# Substitutions in a minibinder against a Burkholderia winged helix-turn-helix protein

The target was a winged helix-turn-helix domain-containing protein from Burkholderia.

Target sequence, possibly a single domain of the protein: MIQIGTLSVDFEQRDIRRQGASLRIGARALDILEVLHRASGSVVSKDDIMDAVWPGLIVEENRLQVHVATLRKALGTSRDLIKTVPGRGYLLVACASPGHRLDQ

Starting minibinder sequence: MTREEFIRMARRAKARTGGRDPEAFAIYMDAVIDTAQNASSDSDYRSIIRLLEDLLADAESPRSRREIRILRRAARELLRQFRRRERRRAAQ

This is the structural model for those sequences.
């Protein structure tokens, strides 16, 4: 489990909790969160997110926007950790974590 | 109409409208608001219009339908204004 704002997340087990209670945010929303998390605070373009989450598919941006809204709702008071960078894409604000992650 | 006025209208509508799936309806309204706050491209405005069409299809009452239609008209005006600005910029 790792902590992302108000959420406890296990990407391998696909488990997401807020204050100990399981959340259901959907597989695509969790995939988006993982893409942003792996980018370690760097901006990920909308196209790159869509390519990673919907590989081989052409999808409209409104589908991405709905899932980002779902993530922000789940984050609650921590919603601002997911930032929209106009004209570029999205980022997840990097939190302090065990130092070995920064070495990769 | 300004983008800021649209956002205020959308927040007001979120408090006053609902859908047959209330949780999904609220998320879609949040997507409209979030997208409008950072809108910078033709596709951003087109996405807002598409989200409002989805909201209209799920609206639970005549009042909710009226409120969403007002937002959709406003969003179409924002897109028209954006396209006018882009045409003027390209002509300079």
């Amino acid at each position: 489990m790792i902590q992302i704002g108000t959420l406890s997340v296990d990407f391998e087990q696909r488990d997401i909790r807020r204050q100990g209670a399981s959340l259901r945010i959907g597989a695509r929303a969790l995939d988006i969160l993982e893409v942003l998390h792996r980018a370690s605070g760097s901006v990920v373009s909308k196209d790159d997110i869509m390519d990673a989450v919907w590989p081989g598919l052409i999808v409209e941006e409104n589908r991405l926007q709905v899932h980002v809204a779902t993530l922000r709702k789940a984050l609650g008071t921590s919603r601002d950790l997911i930032k929209t960078v106009p004209g570029r894409g999205y980022l997840l604000v990097a939190c302090a974590s065990p130092g070995h992650r920064l070495d990769q | 109409m300004t983008r800021e006025e649209f956002i205020r209208m959308a927040r007001r509508a979120k408090a006053r409208t609902g859908g047959r799936d209330p949780e999904a309806f609220a998320i879609y309204m949040d997507a409209v608001i979030d997208t409008a706050q950072n809108a910078s491209s033709d596709s951003d405005y087109r996405s807002i219009i598409r989200l409002l069409e989805d909201l209209l299809a799920d609206a639970e009452s005549p009042r909710s339908r009226r409120e969403i239609r007002i937002l959709r008209r406003a969003a179409r005006e924002l897109l028209r204004q954006f396209r006018r600005r882009e045409r003027r910029r390209a002509a300079q």

All structures and binding outcomes described here were computed, and none was measured.

## Trial 1: N38R

For the N38R variant, predicted binding to the target deteriorated sharply. Asn38, in binder helix 2, had rested against target Thr84 and Pro86, and with arginine there the binder could not be placed reliably. The long, charged side chain may have been too large for the site or repelled by nearby target Arg72. The starting design remained the parent sequence.

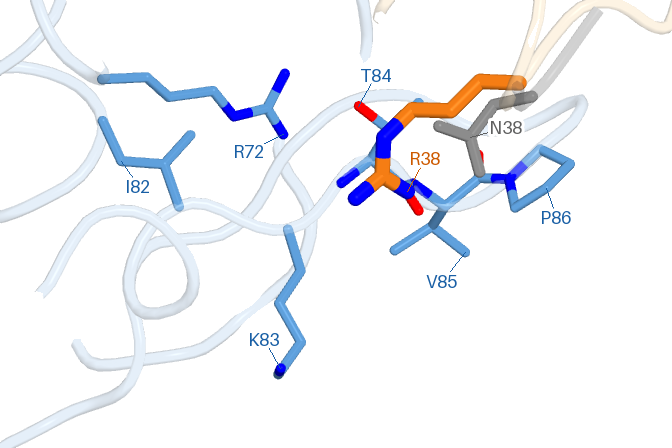
N38R overlaid on the earlier pose near target Arg72, Thr84 and Pro86, with the old side chain gray, the new one orange and target residues blue. Here and below, any dashes link polar atoms that lie close in one sampled model; the discussion ignores those that don't recur across predictions.

## Trial 2: E23D

Swapped into the parent sequence, E23D severely impaired modelled binding and was dropped. Glu23, in binder helix 2, had only grazed target Lys73, yet the variant had no well-defined binding mode. Aspartate keeps the charge and is just one methylene shorter, so this faint contact did not explain so large a loss.

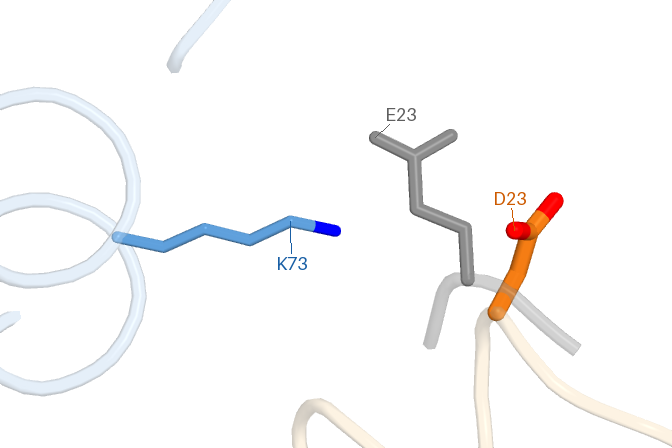
E23D overlaid on the earlier pose beside target Lys73.

## Trial 3: A31M and D34N

Carrying A31M and D34N, the modelled complex appeared far less stable than that of the parent sequence. In binder helix 2, Ala31 had lain against target Val66, and Asp34 had formed salt bridges with target Arg72 and Arg79. The variant found no dependable orientation and was discarded. Methionine may have crowded a close approach, and asparagine removed the charge that matched the arginines, but their effects could not be separated.

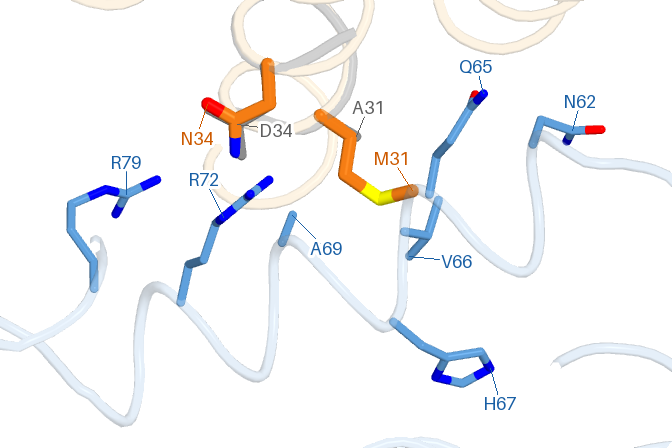
A31M and D34N overlaid on the earlier pose near target Val66, Arg72 and Arg79.

## Trial 4: A26E

A26E was a predicted gain for binding. Ala26, in binder helix 2, had made no lasting contact with the target, whereas glutamate formed a salt bridge with target Lys73. The longer, acidic side chain apparently supplied both the reach and the charge to engage a lysine already lying against binder Ile27. A26E entered the parent sequence.

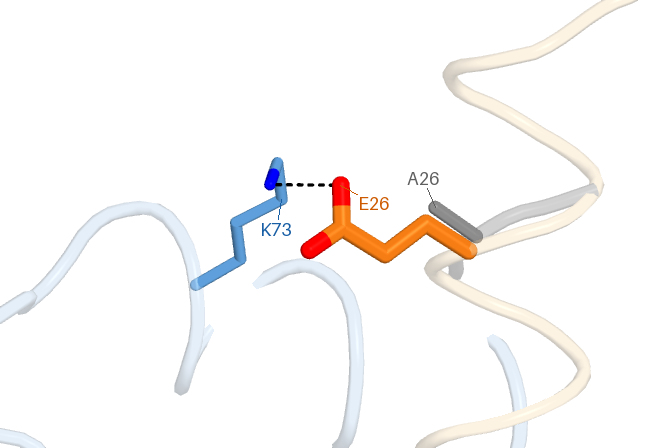
A26E beside target Lys73.

## Trial 5: D34Y and S47T

For the variant with D34Y and S47T, computed binding fell steeply, and neither substitution was kept. Binder Asp34 had paired with target Arg72 and Arg79, while Ser47, in binder helix 3, had sat against target Asn62. No reliable complex emerged afterward. Exchanging the carboxylate for a bulky neutral ring was a plausible cause, although the added methyl group of threonine could also have interfered.

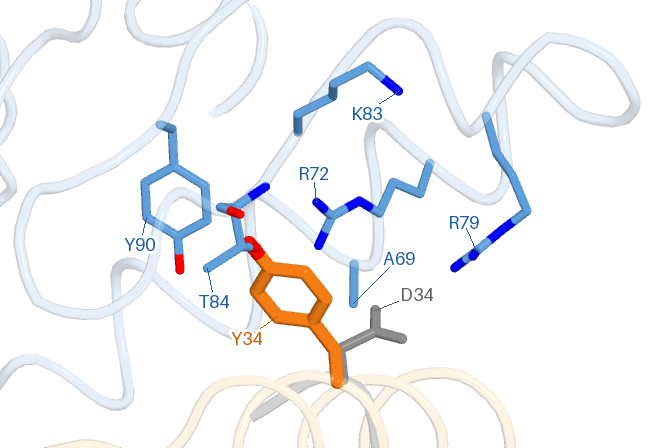
D34Y overlaid on the earlier pose near target Arg72, Arg79, Thr84 and Tyr90.

## Trial 6: S43F and S47D

Introduced into the parent sequence, S43F and S47D greatly weakened predicted binding. In binder helix 3, Ser43 had hydrogen-bonded to target Glu61 and Ser47 had touched target Asn62; the variant's placement was uncertain. Phenylalanine has no hydroxyl to offer, and aspartate brought negative charge toward target Glu60 and Glu61. Either could have been responsible, and both were set aside.

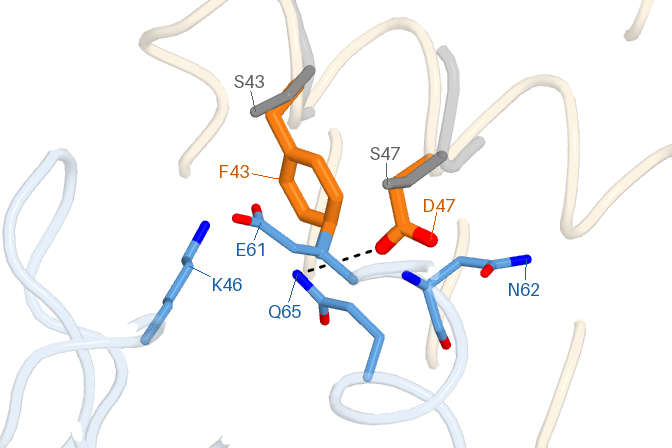
S43F and S47D with target Lys46, Glu61, Asn62 and Gln65.

## Trial 7: Y28H and S41R

With Y28H and S41R, the predicted complex appeared more stable than that of the parent sequence. In binder helix 2, His28 lay against target Val66, as tyrosine had. In the binder loop, Ser41 had lacked a steady partner, but arginine reached target Gly87, resting on it and hydrogen-bonding to its backbone. Binder Asp54 also gained a salt bridge with target Arg63.

Glycine leaves its backbone accessible to a long hydrogen-bond donor, which made Arg41 a plausible contributor, though neither substitution was tested alone. Both were carried forward.

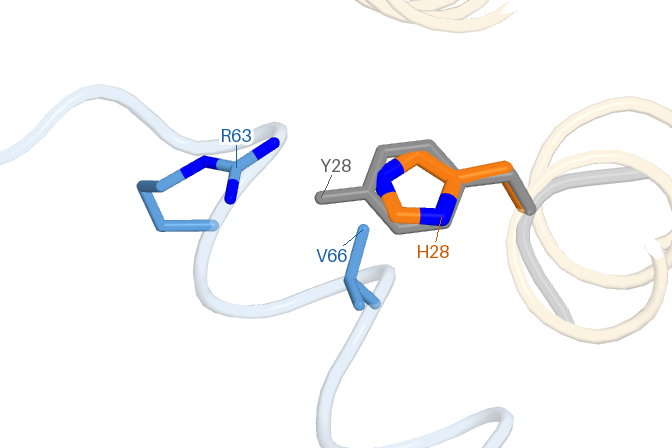
Y28H with target Arg63 and Val66.

## Trial 8: E26T and D34R

Together, E26T and D34R were a large loss for predicted binding and were not retained. They removed the acids that had linked binder Glu26 to target Lys73 and binder Asp34 to target Arg72 and Arg79, and the binder no longer settled into a clear position. An arginine facing this basic patch probably added repulsion to the loss of the salt bridges.

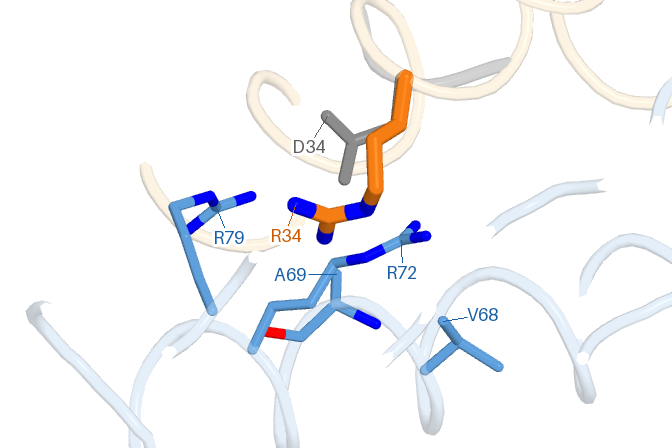
D34R overlaid on the earlier pose near target Ala69, Arg72 and Arg79.

## Trial 9: H28N and N38D

For the variant with H28N and N38D, binding was predicted to deteriorate. Binder Asn28 only brushed target Val66, which histidine had covered more fully. Binder Asp38 stayed against target Thr84 and Pro86 and added a hydrogen bond to the threonine, while binder Ala31 gained contact with target Val66. These additions apparently did not offset the loss of the ring or the cost of partly burying a new charge. The parent sequence was unchanged.

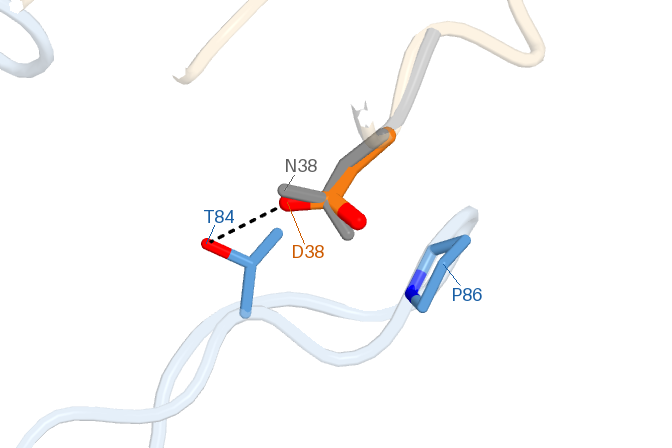
N38D with target Thr84 and Pro86.

## Trial 10: S43K and R50S

Swapped into the parent sequence, S43K and R50S strongly impaired computed binding, so neither was kept. In binder helix 3, Lys43 replaced the serine's hydrogen bond to target Glu61 with a salt bridge. Binder Ser50 hydrogen-bonded to target Asn62, but the arginine's salt bridge to target Glu60 was gone.

Elsewhere, binder Ser40 lost its hydrogen bond to target Gly87, binder Arg41 its packing on that glycine, and binder Ser47 its contact with target Asn62, although binder Ala31 met target Val66. The pattern suggested that the loop and helix 3 had shifted, at a cost the new salt bridge could not repay.

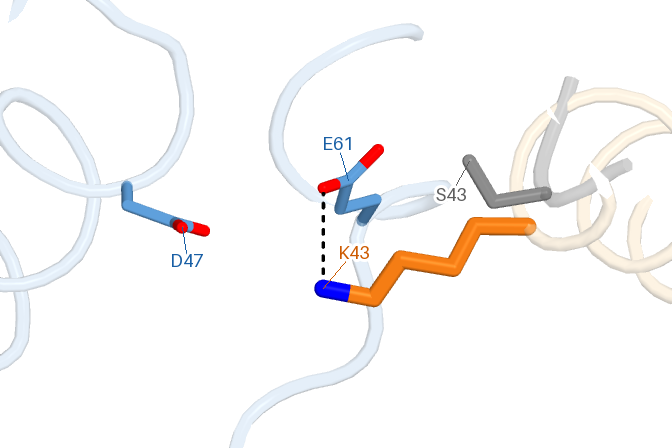
S43K with target Asp47 and Glu61.

## Trial 11: R41Q and D44E

Carrying R41Q and D44E, the modelled complex appeared about as stable as that of the parent sequence. Binder Gln41 gave up target Gly87 for a hydrogen bond to target Lys46. In binder helix 3, Glu44 behaved like aspartate, pairing with target Lys46 while staying near the like charge of target Glu61. Binder Ala31 also gained contact with target Gln65. The exchanges seemed to balance, and the pair was not adopted.

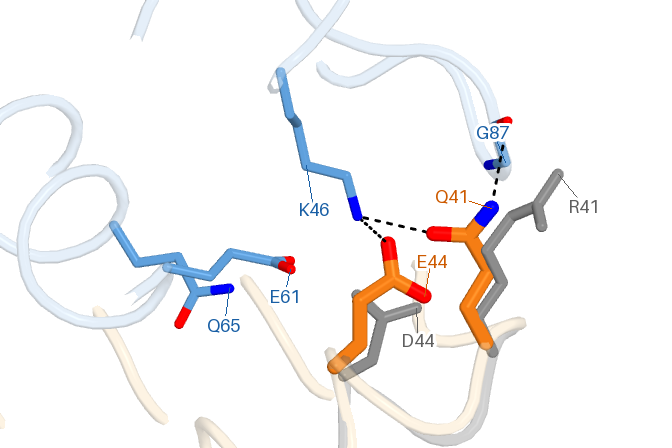
R41Q and D44E with target Lys46, Glu61, Gln65 and Gly87.

## Trial 12: T35L and S47E

T35L with S47E was a heavy loss for modelled binding and was discarded. Thr35, in binder helix 2, had leaned on target Gln65, and binder Ser47 on target Asn62. With both enlarged, no trustworthy arrangement was found. Crowding was possible at either site, and the glutamate may also have been repelled by target Glu61.

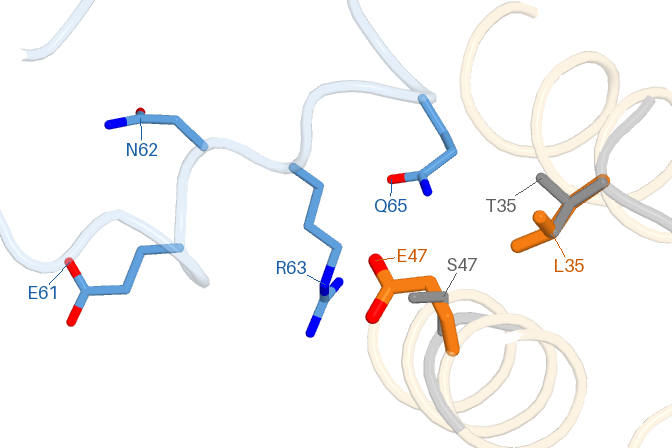
T35L and S47E with target Glu61, Asn62, Arg63 and Gln65.

## Trial 13: S47A and L51A

For the variant with S47A and L51A, expected binding deteriorated greatly, and the parent sequence stood. Ser47 and Leu51, a turn apart in binder helix 3, had both contacted target Asn62, and the trimmed binder had no clear docking position. Removing a hydroxyl and a large aliphatic group together probably left too little to hold that asparagine.

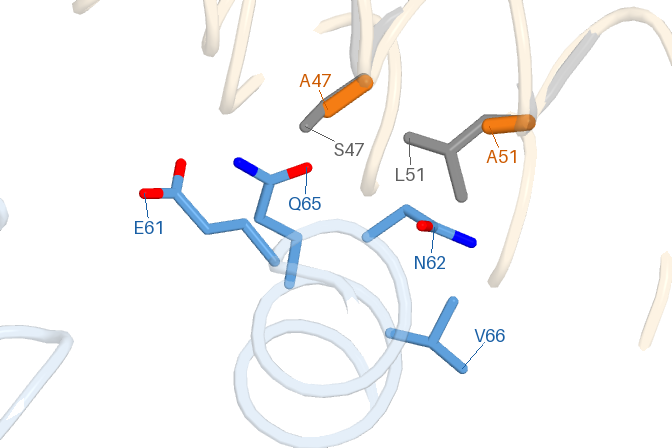
S47A and L51A overlaid on the earlier pose near target Asn62, Gln65 and Val66.

## Trial 14: A31W

Placed in the parent sequence, A31W severely impaired predicted binding and was dropped. Binder Ala31 had lightly touched target Gln65, Val66 and Ala69, whereas the tryptophan variant could not be positioned with any certainty. The light contact evidently did not signal a roomy pocket, and the indole ring probably held the facing helices apart.

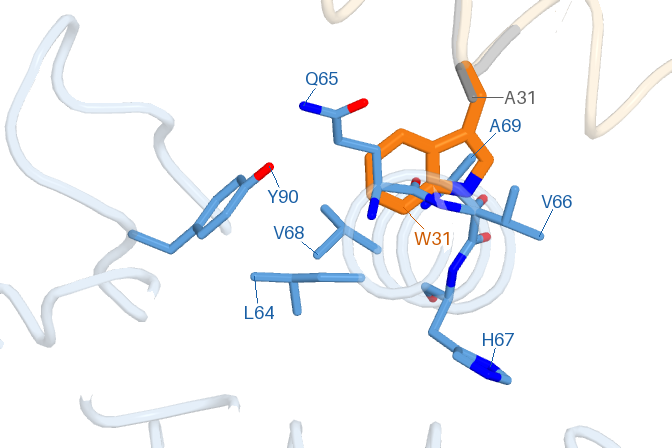
A31W overlaid on the earlier pose near target Gln65, Val66 and Ala69.

## Trial 15: A24R and S40A

Carrying A24R and S40A, the computed complex appeared more stable than that of the parent sequence. Position 24, in binder helix 2, had no persistent target contact before or after. In the binder loop, Ala40 traded the serine's hydrogen bond to the target Gly87 backbone for contact with target Pro86, whose nonpolar ring suits a methyl group.

Binder Glu23 and Ala31 settled against target Lys73 and Gln65, respectively. Binder Asp34 gained a hydrogen bond to target Thr84 and lost its salt bridge with target Arg79, while binder Asp54 lost its pairing with target Arg63. The binder seemed to have reseated, though neither substitution could be credited alone. Both joined the parent sequence.

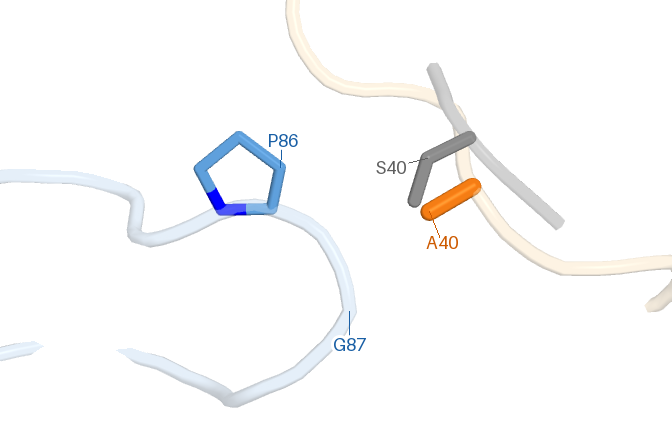
S40A with target Pro86 and Gly87.

## Trial 16: D34N and N38Q

D34N with N38Q was a large predicted loss for binding and was not kept. Binder Asp34 had held a salt bridge with target Arg72 and a hydrogen bond to target Thr84, but asparagine merely skimmed target Ala69 and Arg72. Binder Gln38 preserved the contacts with target Thr84 and Pro86. Binder Glu23 and Ile27 came away from target Lys73, and binder Ala31 from target Gln65. This suggested that the charge at position 34 anchored helix 2, although a cost from glutamine could not be excluded.

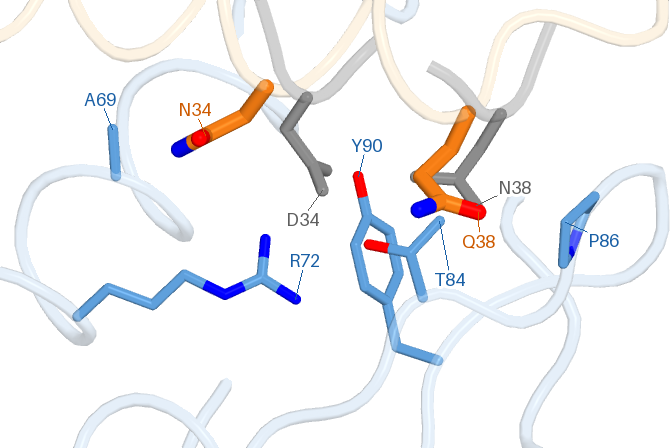
D34N and N38Q with target Ala69, Arg72, Thr84 and Pro86.

## Trial 17: E23K

For the E23K variant, predicted binding persisted essentially unchanged, and the parent sequence was retained. Binder Lys23 lay against target Lys73 as glutamate had, so this contact seemed to depend little on charge. Both side chains are longer than aspartate, which might account for the contrast with E23D, although that trial used an earlier parent sequence.

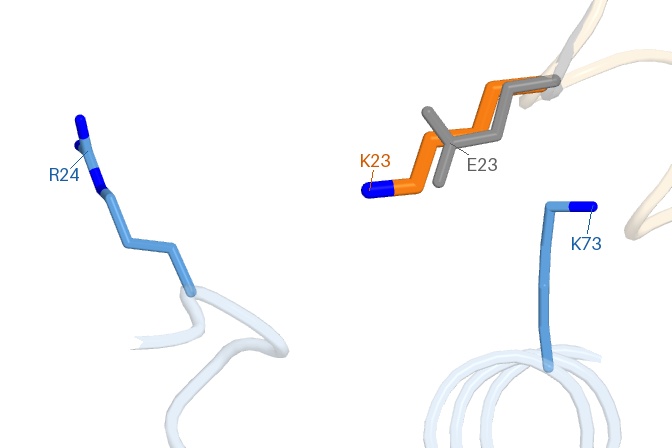
E23K with target Arg24 and Lys73.

## Trial 18: A31V and L51S

Swapped into the parent sequence, A31V and L51S did not appreciably alter modelled binding. Binder Val31 kept contact with target Gln65 and extended to target Val66. Binder Ser51 replaced the leucine's packing on target Asn62 with a hydrogen bond, and binder Ser47 gained hydrogen bonds to the same residue. In exchange, binder His28, Thr35 and Asp54 lost their interactions with target Val66, Gln65 and Asn62, respectively. Gains and losses apparently cancelled, and the pair was not carried forward.

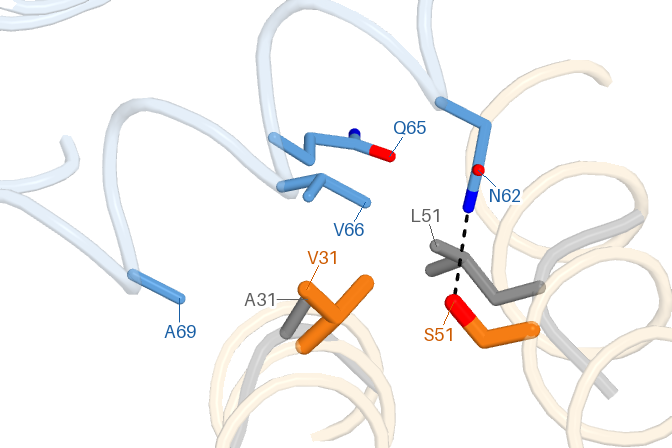
A31V and L51S with target Asn62, Gln65, Val66 and Ala69.

## Trial 19: R41K and L51M

With R41K and L51M, the predicted complex appeared about as stable as that of the parent sequence. Binder Lys41 still touched target Gly87 but lacked the backbone hydrogen bond. Flexible binder Met51 spread across target Asn62, Gln65 and Val66. Binder Ala31 shifted from target Gln65 to Val66, and binder Asp54 lost its hydrogen bond to target Asn62. Broader packing may have compensated for the lost polar contacts. Neither substitution was adopted.

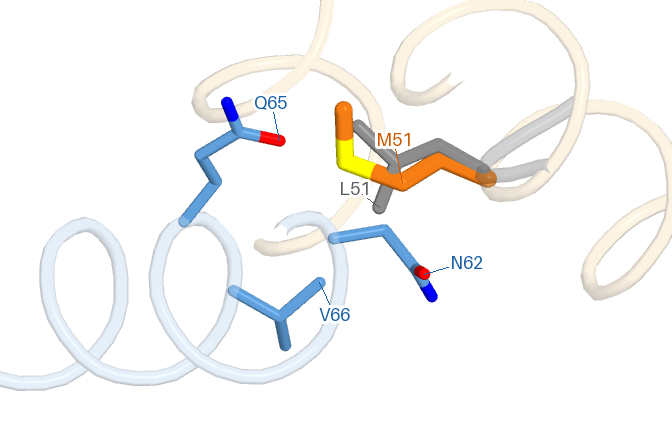
L51M with target Asn62, Gln65 and Val66.

## The final design and what the target favored

The best design came from trial 15 and carried A24R, A26E, Y28H, S40A and S41R. It was predicted to bind far better than the starting design, through a confidently modelled interface.

Final sequence: MTREEFIRMARRAKARTGGRDPERFEIHMDAVIDTAQNAARDSDYRSIIRLLEDLLADAESPRSRREIRILRRAARELLRQFRRRERRRAAQ

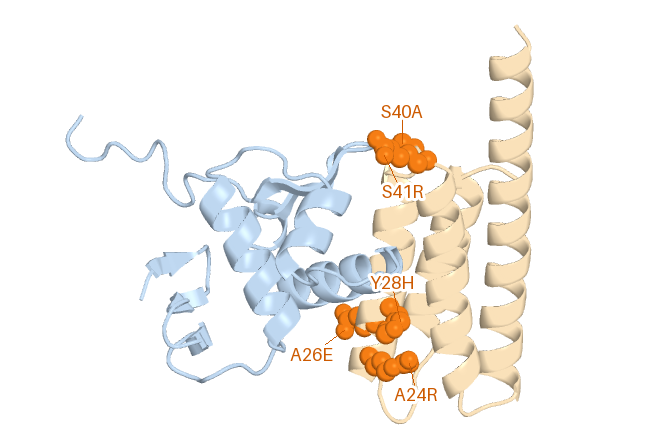
The final complex, with the target pale blue, the binder pale orange and side chains that differ from the start as orange spheres.

Along binder helix 2, the predictions favored acids facing the target's basic patch: Glu26 for target Lys73, the only gain isolated to one substitution, and Asp34 for target Arg72 and Thr84. Around these, they favored packing by binder Ile27, a ring at position 28, a small residue at 31, Thr35 and a compact, neutral Asn38. In the binder loop, they favored alanine at 40 against target Pro86 and a long polar side chain at 41.

Along binder helix 3, they favored Ser43, Asp44 and Arg50 opposite target Glu61, Lys46 and Glu60, respectively, with binder Ser47, Leu51 and Asp54 around target Asn62. Position 51 also accepted serine or methionine in paired substitutions.

The predictions argued against aspartate at binder position 23, bulky residues at 31 and arginine at 38. Every variant that replaced binder Asp34, Ser43, Ser47 or Arg50 also fared much worse, although always alongside a second substitution, so keeping these residues was the safer reading of the predictions.